# Reshaping a helical minibinder against a PF14359 domain

An arginine on a strand near the C terminus of the target, a PF14359 domain protein from Treponema socranskii, stood out in a binding site otherwise built from helices and a loop. An 84-residue minibinder lay across this site, presenting its second and third helices.

Target sequence: MKLYISGPITGIENYEKNFLAAERALRLRGYIVVNPCKIRHHGTTWEDYMKKDIAALLACDGVATLPNWTNSRGANLEIRIAQALGMPVKRFTRWINETH

Starting binder sequence: DSIEEELEKLFQQFKKIVLKEGLSEDEAIEKFLKRIGDILRKVEEREEKKGGDEETEEVLDRVEDYLLAFLQAIIDVVKEREEQ

Computed backbone of the complex, before any changes:
Amino acid sequence: MKLYISGPITGIENYEKNFLAAERALRLRGYIVVNPCKIRHHGTTWEDYMKKDIAALLACDGVATLPNWTNSRGANLEIRIAQALGMPVKRFTRWINETH
Amino acid sequence: DSIEEELEKLFQQFKKIVLKEGLSEDEAIEKFLKRIGDILRKVEEREEKKGGDEETEEVLDRVEDYLLAFLQAIIDVVKEREEQ
Repeated sequence: MKLYISGPITGIENYEKNFLAAERALRLRGYIVVNPCKIRHHGTTWEDYMKKDIAALLACDGVATLPNWTNSRGANLEIRIAQALGMPVKRFTRWINETH
Repeated sequence: DSIEEELEKLFQQFKKIVLKEGLSEDEAIEKFLKRIGDILRKVEEREEKKGGDEETEEVLDRVEDYLLAFLQAIIDVVKEREEQ
């Protein structure tokens, strides 16, 4: 099962540590993980970043959310897309506690 | 906050176990993940007893921020030990 990590980035110092910690935990539970902080982006605009991130999201089976994602423009968009497509969206801790 | 104080106490006890038992990074993370379920269940029970005075999602965000910080700190503790 392949999970996309969605969470706040803008305005958070060292946000990459949060994504990395969640990635490590999910991988130990046997998930395949897409960490958007590790995606190579082309261009410099928010729209360019989001296009690449959305492409990666669409290749996943579900979404693992980080805390406070509702404060993030990018995460809100990702989760609206996932929900509209019927992809499961759960807190990363909920994925960790499930049998897969 | 009493929730944050309880989490810090549990984390300090957990760090001592990681160091005393010489756990690898994977062993330390796995042991911590087994405790996350129990921690979150206790948090949810406390929120039910309050009768909804505080939004459960906001409490979970705060707790999970702590859990992420603890997870990163465990990784750092193991790395520092191995670099010595």

That arginine, Arg91, adjoined the target's Phe92 and Thr93, with Pro67 and Asn68 in the nearby loop. Further along the site, Ala21, Ala22, Ala25 and Leu28 offered nonpolar surface bordered by Lys17, Arg24 and Arg29.

All structures were computed, and effects on binding were estimated from those models rather than measured. Each candidate was made from, and compared with, the best design so far, here called the working design. Replaced residues always belong to the binder, and their contact partners to the target.

## L33F and L68V

Leu33, in helix 2, rested on the target's Ala25, Arg29 and Ile96, while Leu68, in helix 3, lay against Asn18, Ala22, Pro67 and Phe92. Replacing both reduced predicted binding, and the starting design was retained. Phe33 lost Arg29 and the shorter Val68 no longer reached Ala22, suggesting a poorer fit at one or both positions.

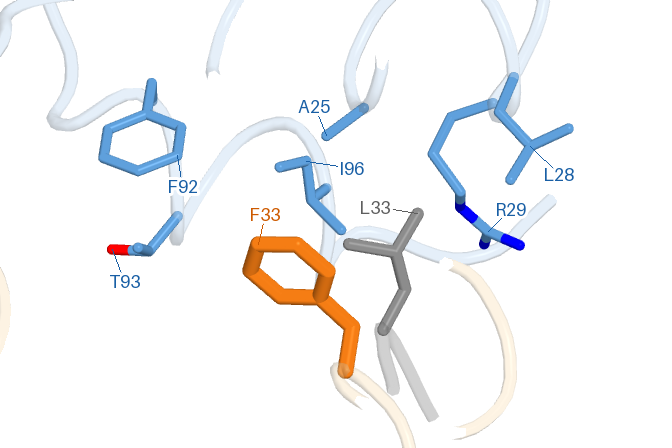
L33F near target Ala25, Arg29 and Ile96, with the old side chain gray, the new one orange and target residues blue. Each close-up shows one of several predicted models, with close polar atoms joined by dashes; the text follows the consensus of the predictions, so the two can differ.

## E25Q, K34Q and L68R

Glu25 formed a salt bridge with target Arg24, Lys34 grazed Arg29, and Leu68 occupied the patch around Phe92. This candidate was predicted to be very harmful and was discarded. No reliable pose emerged, but neutralizing the glutamate would remove an ion pair, and arginine would bring charge into a largely nonpolar patch.

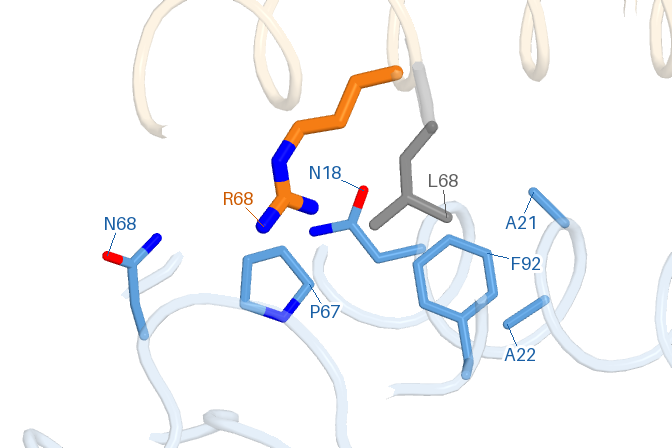
L68R, laid onto the working design's pose, near target Asn18, Ala22, Pro67 and Phe92.

## L40A and E64S

Leu40 touched target Thr93. Glu64 lay against Pro67, Arg91, Phe92 and Thr93, forming a salt bridge with the arginine and a hydrogen bond with the threonine. Predicted binding fell sharply, so neither replacement was kept. Ser64 retained only Pro67, and Ala40 merely brushed Asn97. The smaller side chains probably left the surface around Thr93 poorly covered and Arg91 short of a partner.

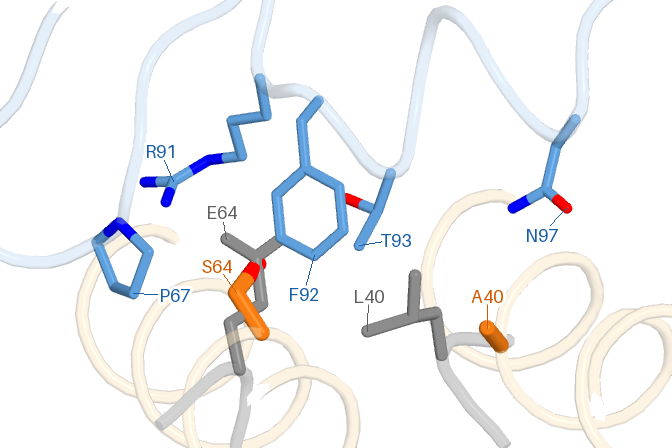
E64S and L40A beside target Pro67, Arg91, Phe92, Thr93 and Asn97.

## E25D, I29M and L60E

Glu25 paired with target Arg24, Ile29 packed against Arg24 and Leu28, and Leu60 leaned on Arg91. The combination was predicted to be harmful and was dropped. Asp25 preserved its salt bridge and Glu60 added one to Arg91, but Met29 lost Arg24, and binder Glu30 and Ile36 lost their contacts. The added ion pair apparently could not offset the looser fit of helix 2.

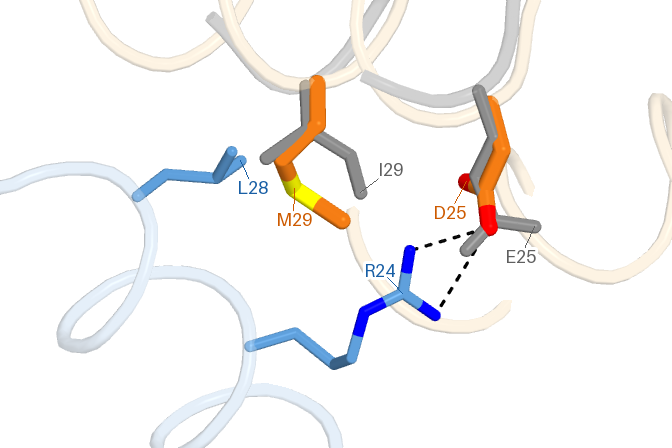
I29M and E25D beside target Arg24 and Leu28.

## E48D, E57I and Q72A

Glu48 had no persistent partner, Glu57 held target Arg91 through a salt bridge and a backbone hydrogen bond, and Gln72 touched Lys17. Predicted binding improved, and this candidate became the working design. Asp48 formed a salt bridge with Arg94 and Ala72 still met Lys17, although Ile57 hardly reached Arg91. Binder Glu44 now packed against Arg94, and Leu40 made a backbone hydrogen bond to Asn97. Closer engagement of the target's last helix may have outweighed the loss at Arg91.

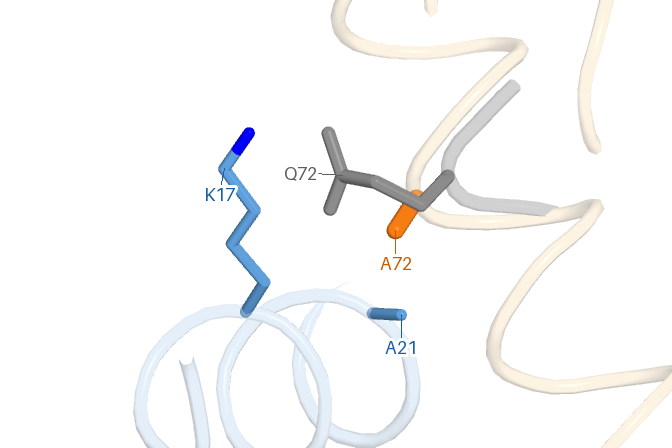
Q72A beside target Lys17 and Ala21.

## L33I, E47L and D76E

In the new working design, Leu33 touched target Arg29 and Ile96, Glu47 formed salt bridges with Arg91 and Arg94, and Asp76 paired with Lys17. These replacements reduced predicted binding and were set aside. Ile33 exchanged Arg29 for Ala25, Leu47 found no stable contact, and Glu76 touched Lys17 without a salt bridge. Removing the carboxylate shared by the arginines was a plausible cost.

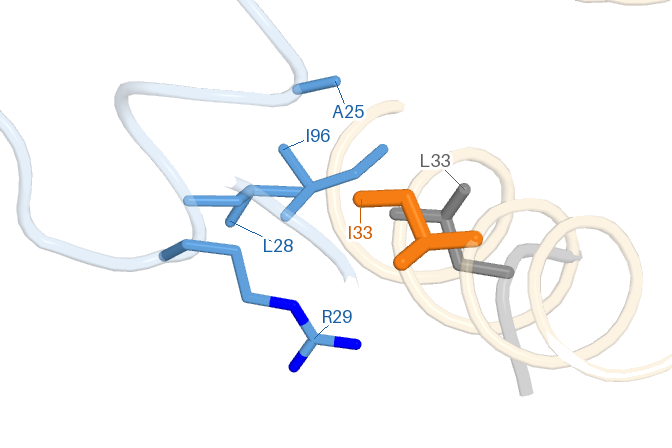
L33I among target Ala25, Leu28, Arg29 and Ile96.

## L33K and E64K

Lysines replaced Leu33, which lay against target Arg29 and Ile96, and Glu64, the partner of Arg91 and Thr93. The pair was predicted to be severely harmful and was rejected. The complex could not be modelled with confidence, but each new positive charge would have faced an arginine, making repulsion a likely explanation.

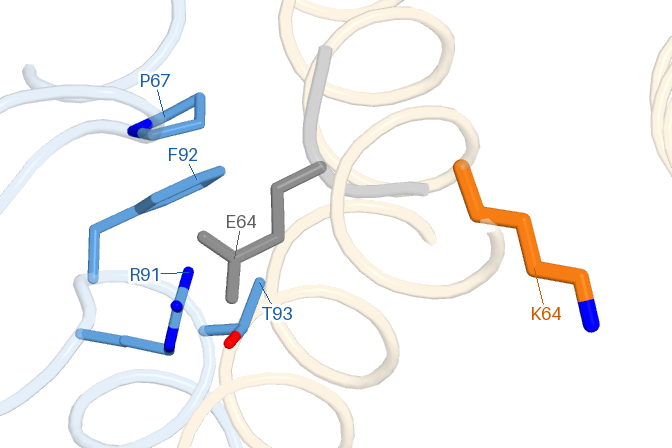
E64K, superimposed on the working design's pose, near target Pro67, Arg91, Phe92 and Thr93.

## E25K and L67W

Glu25 still paired with target Arg24, whereas Leu67 only skimmed Thr93. Predicted binding was reduced, and the working design stood. Trp67 packed onto Thr93, but binder Leu40 lost that contact. Lys25 placed a like charge beside Arg24, which also lost its salt bridge to binder Asp26. Repulsion, displacement by the large ring, or both could account for the result.

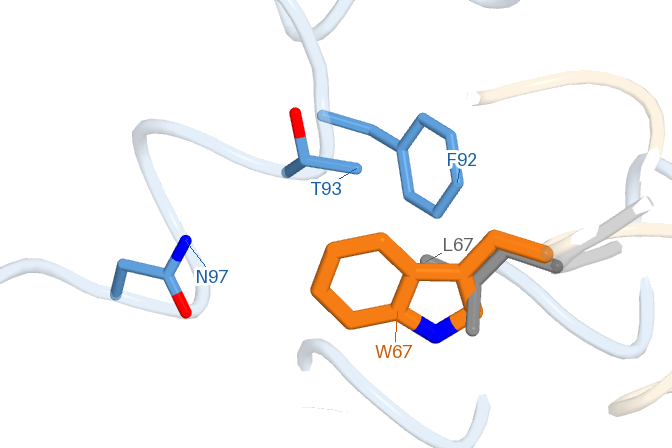
L67W beside target Phe92, Thr93 and Asn97.

## E64M and L68Q

Glu64 bonded to target Arg91 and Thr93, and Leu68, a helical turn away, covered Asn18, Ala22, Pro67 and Phe92. A large reduction in predicted binding ruled this candidate out. Met64 kept much of the packing but neither polar bond, while Gln68 lost Ala22 and Phe92. The pair had effectively swapped polar and nonpolar character, which seemed ill suited to the surfaces they faced.

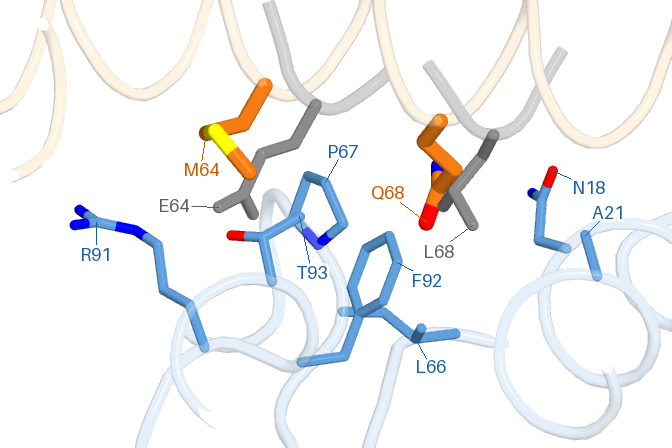
E64M and L68Q near target Asn18, Pro67, Arg91, Phe92 and Thr93.

## D26N, L33R, E64L and L71F

Asp26 paired with target Arg24 and touched Leu28, Leu33 met Arg29 and Ile96, and Glu64 bonded to Arg91 and Thr93. Leu71 lightly contacted Ala21, Ala25 and Phe92. The set was predicted to be highly harmful and was not kept. With no dependable pose, the cause remained uncertain, although removing acids and adding an arginine would be expected to disfavor this basic site.

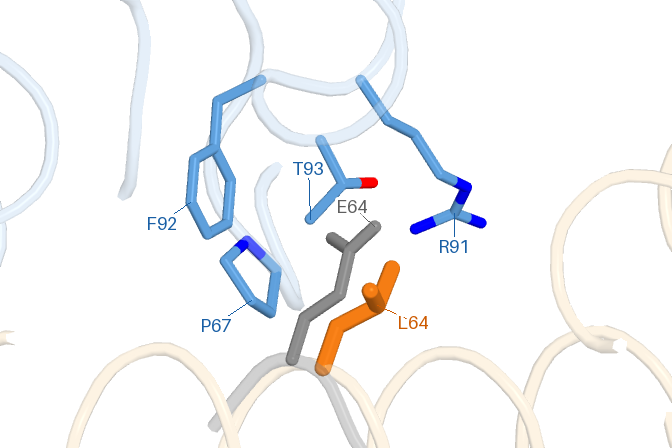
E64L beside target Pro67, Arg91, Phe92 and Thr93.

## D61E, L67I and D76E

Asp61 packed on the target's Pro67 and Asn68, hydrogen-bonded to the Asn68 backbone and paired with Arg91. Leu67 grazed Thr93, and Asp76 paired with Lys17. Predicted binding was essentially unchanged, so the working design remained. Glu61 kept the loop contacts and Ile67 stayed marginal, but the salt bridges from positions 61 and 76 disappeared. These ion pairs appeared dispensable here, suggesting that D76E had not been the main liability in its earlier combination.

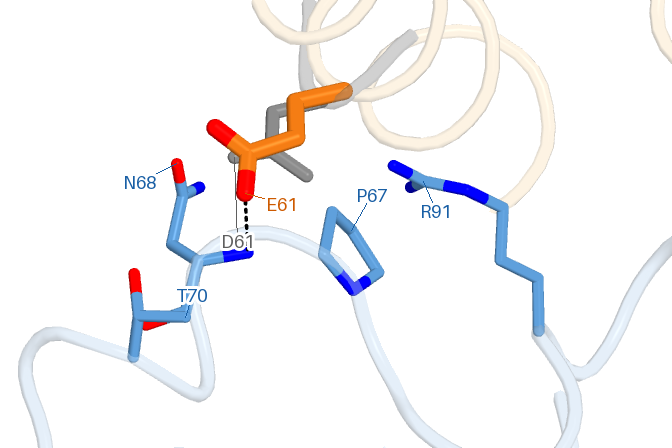
D61E near target Pro67, Asn68, Thr70 and Arg91.

## E30T and E44A

Glu30 by now made only glancing contact with target Leu28 and Arg29. Glu44 packed against Arg94, formed a salt bridge with it and hydrogen-bonded to Asn97. The replacements were predicted to be helpful, and both were carried forward. Thr30 just brushed Leu28, Ala44 kept only the packing on Arg94, and binder Asp26 lost its salt bridge to Arg24. The contacts did not explain the gain.

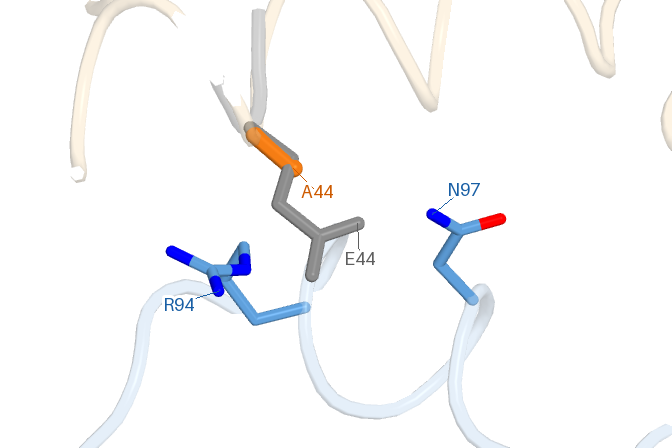
E44A beside target Arg94 and Asn97.

## I29F, L33V and E47Y

Ile29 lay on target Arg24, Ala25 and Leu28, Leu33 on Ala25 and Ile96, and Glu47 bridged Arg91 and Arg94. Predicted binding was greatly reduced, and the candidate was abandoned. Phe29 traded Ala25 for Ala21, Val33 traded Ile96 for Arg29, and Tyr47 had no lasting partner. Binder Ala44 and Asp48 also let go of Arg94, suggesting that this end of helix 2 had come loose.

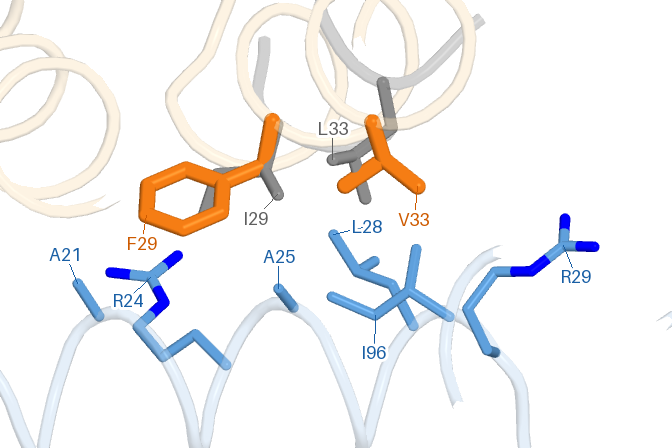
I29F and L33V among target Ala21, Arg24, Ala25, Leu28, Arg29 and Ile96.

## A44V, L60D, E64T and A72S

Ala44 touched target Arg94, Leu60 and Glu64 both engaged Arg91, and Ala72 sat at the margin near Lys17 and Ala21. Together the replacements were predicted to be very harmful, and none was adopted. No trustworthy pose was obtained. Threonine, short and uncharged, was unlikely to reproduce the interactions of Glu64, though the other changes may have contributed.

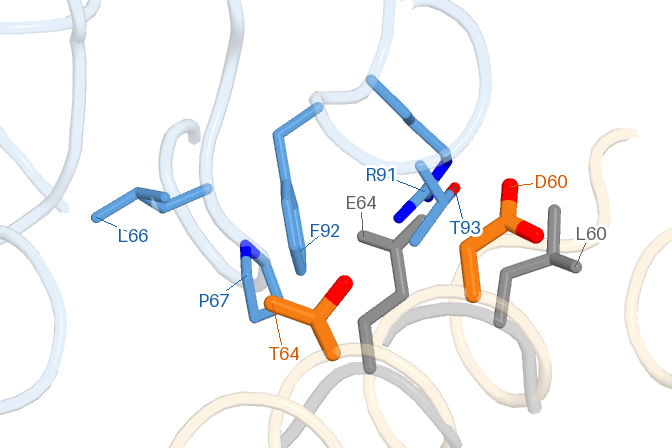
E64T and L60D, placed on the working design's pose, near target Pro67, Arg91, Phe92 and Thr93.

## K34N, I39V, E47D and D65N

Lys34 and Ile39 had no regular partners. Glu47 bridged target Arg91 and Arg94, and Asp65 touched Pro67 and hydrogen-bonded to Asn68. Predicted binding was improved, making this the working design. Asn34 gained a hydrogen bond to Arg29, Val39 stayed clear of the target, Asp47 kept its salt bridges, and Asn65 preserved the loop contacts. Binder Asp61 also added a hydrogen bond to Asn68. A neutral acceptor in place of lysine near Arg29 may have helped, although its effect was not isolated.

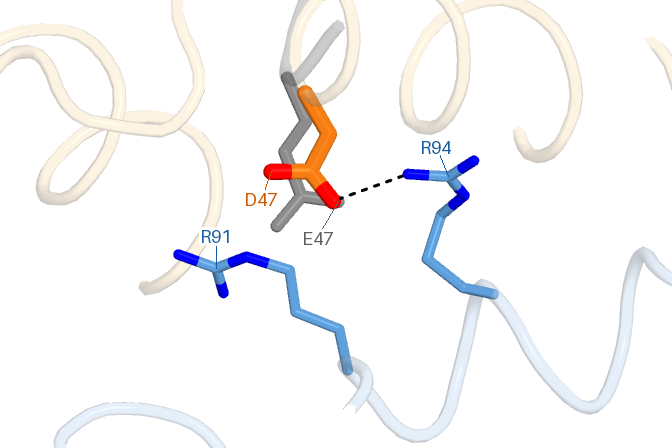
E47D with target Arg91 and Arg94.

## R41D and V63T

Arg41 scarcely reached target Asn97, and Val63 made no consistent contact. The pair was predicted to be harmless but offered no advantage and was not retained. Asp41 formed a hydrogen bond to Asn97, while Thr63 remained unengaged. An exposed hydrogen bond at the rim may gain little over bonding to water.

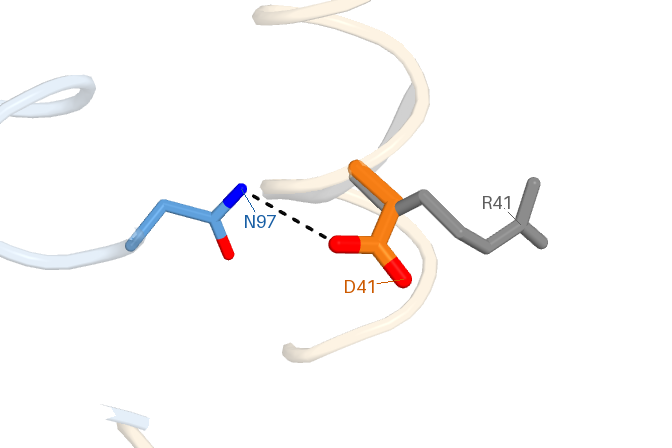
R41D beside target Asn97.

## L33V, N34L, L40F and L68V

Leu33 contacted target Ala25, Arg29 and Ile96, and Asn34 hydrogen-bonded to Arg29. Leu40 covered Thr93 and Asn97, and Leu68 spanned Asn18, Ala22, Pro67 and Phe92. This candidate showed reduced predicted binding and was passed over. Phe40 additionally reached Ile96, but Val33 kept only Ile96, Leu34 lost Arg29, and Val68 lost Ala22 and Pro67. The valines were probably too short to span the surfaces that leucine had covered.

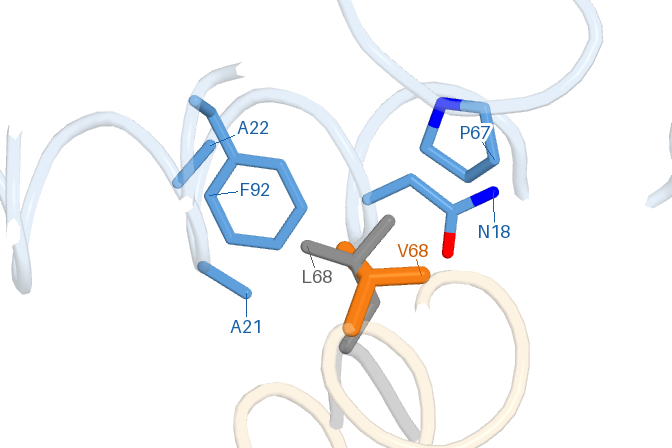
L68V among target Asn18, Ala21, Ala22, Pro67 and Phe92.

## The resulting design

The best design carried E30T, K34N, I39V, E44A, E47D, E48D, E57I, D65N and Q72A. Its predicted binding was greatly improved over the start, and its interface was modelled with confidence.

Final binder sequence: DSIEEELEKLFQQFKKIVLKEGLSEDEAITKFLNRIGDVLRKVAERDDKKGGDEETIEVLDRVENYLLAFLAAIIDVVKEREEQ

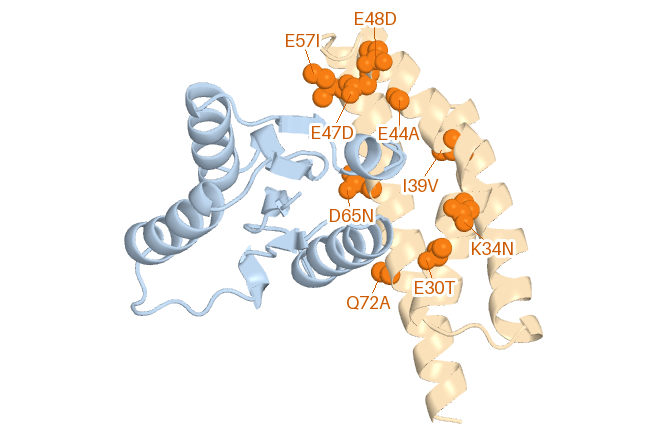
The final complex, with the target pale blue, the binder pale orange and side chains that differ from the start as orange spheres.

## What the target wants from a binder

Because replacements were always made in groups, the preferences of individual positions were inferences. The predictions most consistently favored glutamate at binder position 64, where it joined target Arg91 and Thr93 while packing on Pro67 and Phe92. Every candidate that altered it had much lower predicted binding. They also favored an acid at 47 between Arg91 and Arg94, supported by Asp48, and an acid at 25 facing Arg24.

Medium aliphatic side chains suited the nonpolar surfaces: Leu68 over target Ala22, Pro67 and Phe92, Leu33 between Ala25 and Ile96, Ile29 on Leu28, and Leu40 on Thr93. Hydrogen-bonding groups suited positions 61 and 65 against Asn68, and position 34 against Arg29.

The predictions disfavored positive charges opposite the target's arginines, uncharged residues at 47 or 64, and changes to the size or polarity of Leu33 and Leu68. Additional polar bonds did not reliably improve predicted binding, and the salt bridges from positions 44 and 57 could be given up while the central contacts remained intact.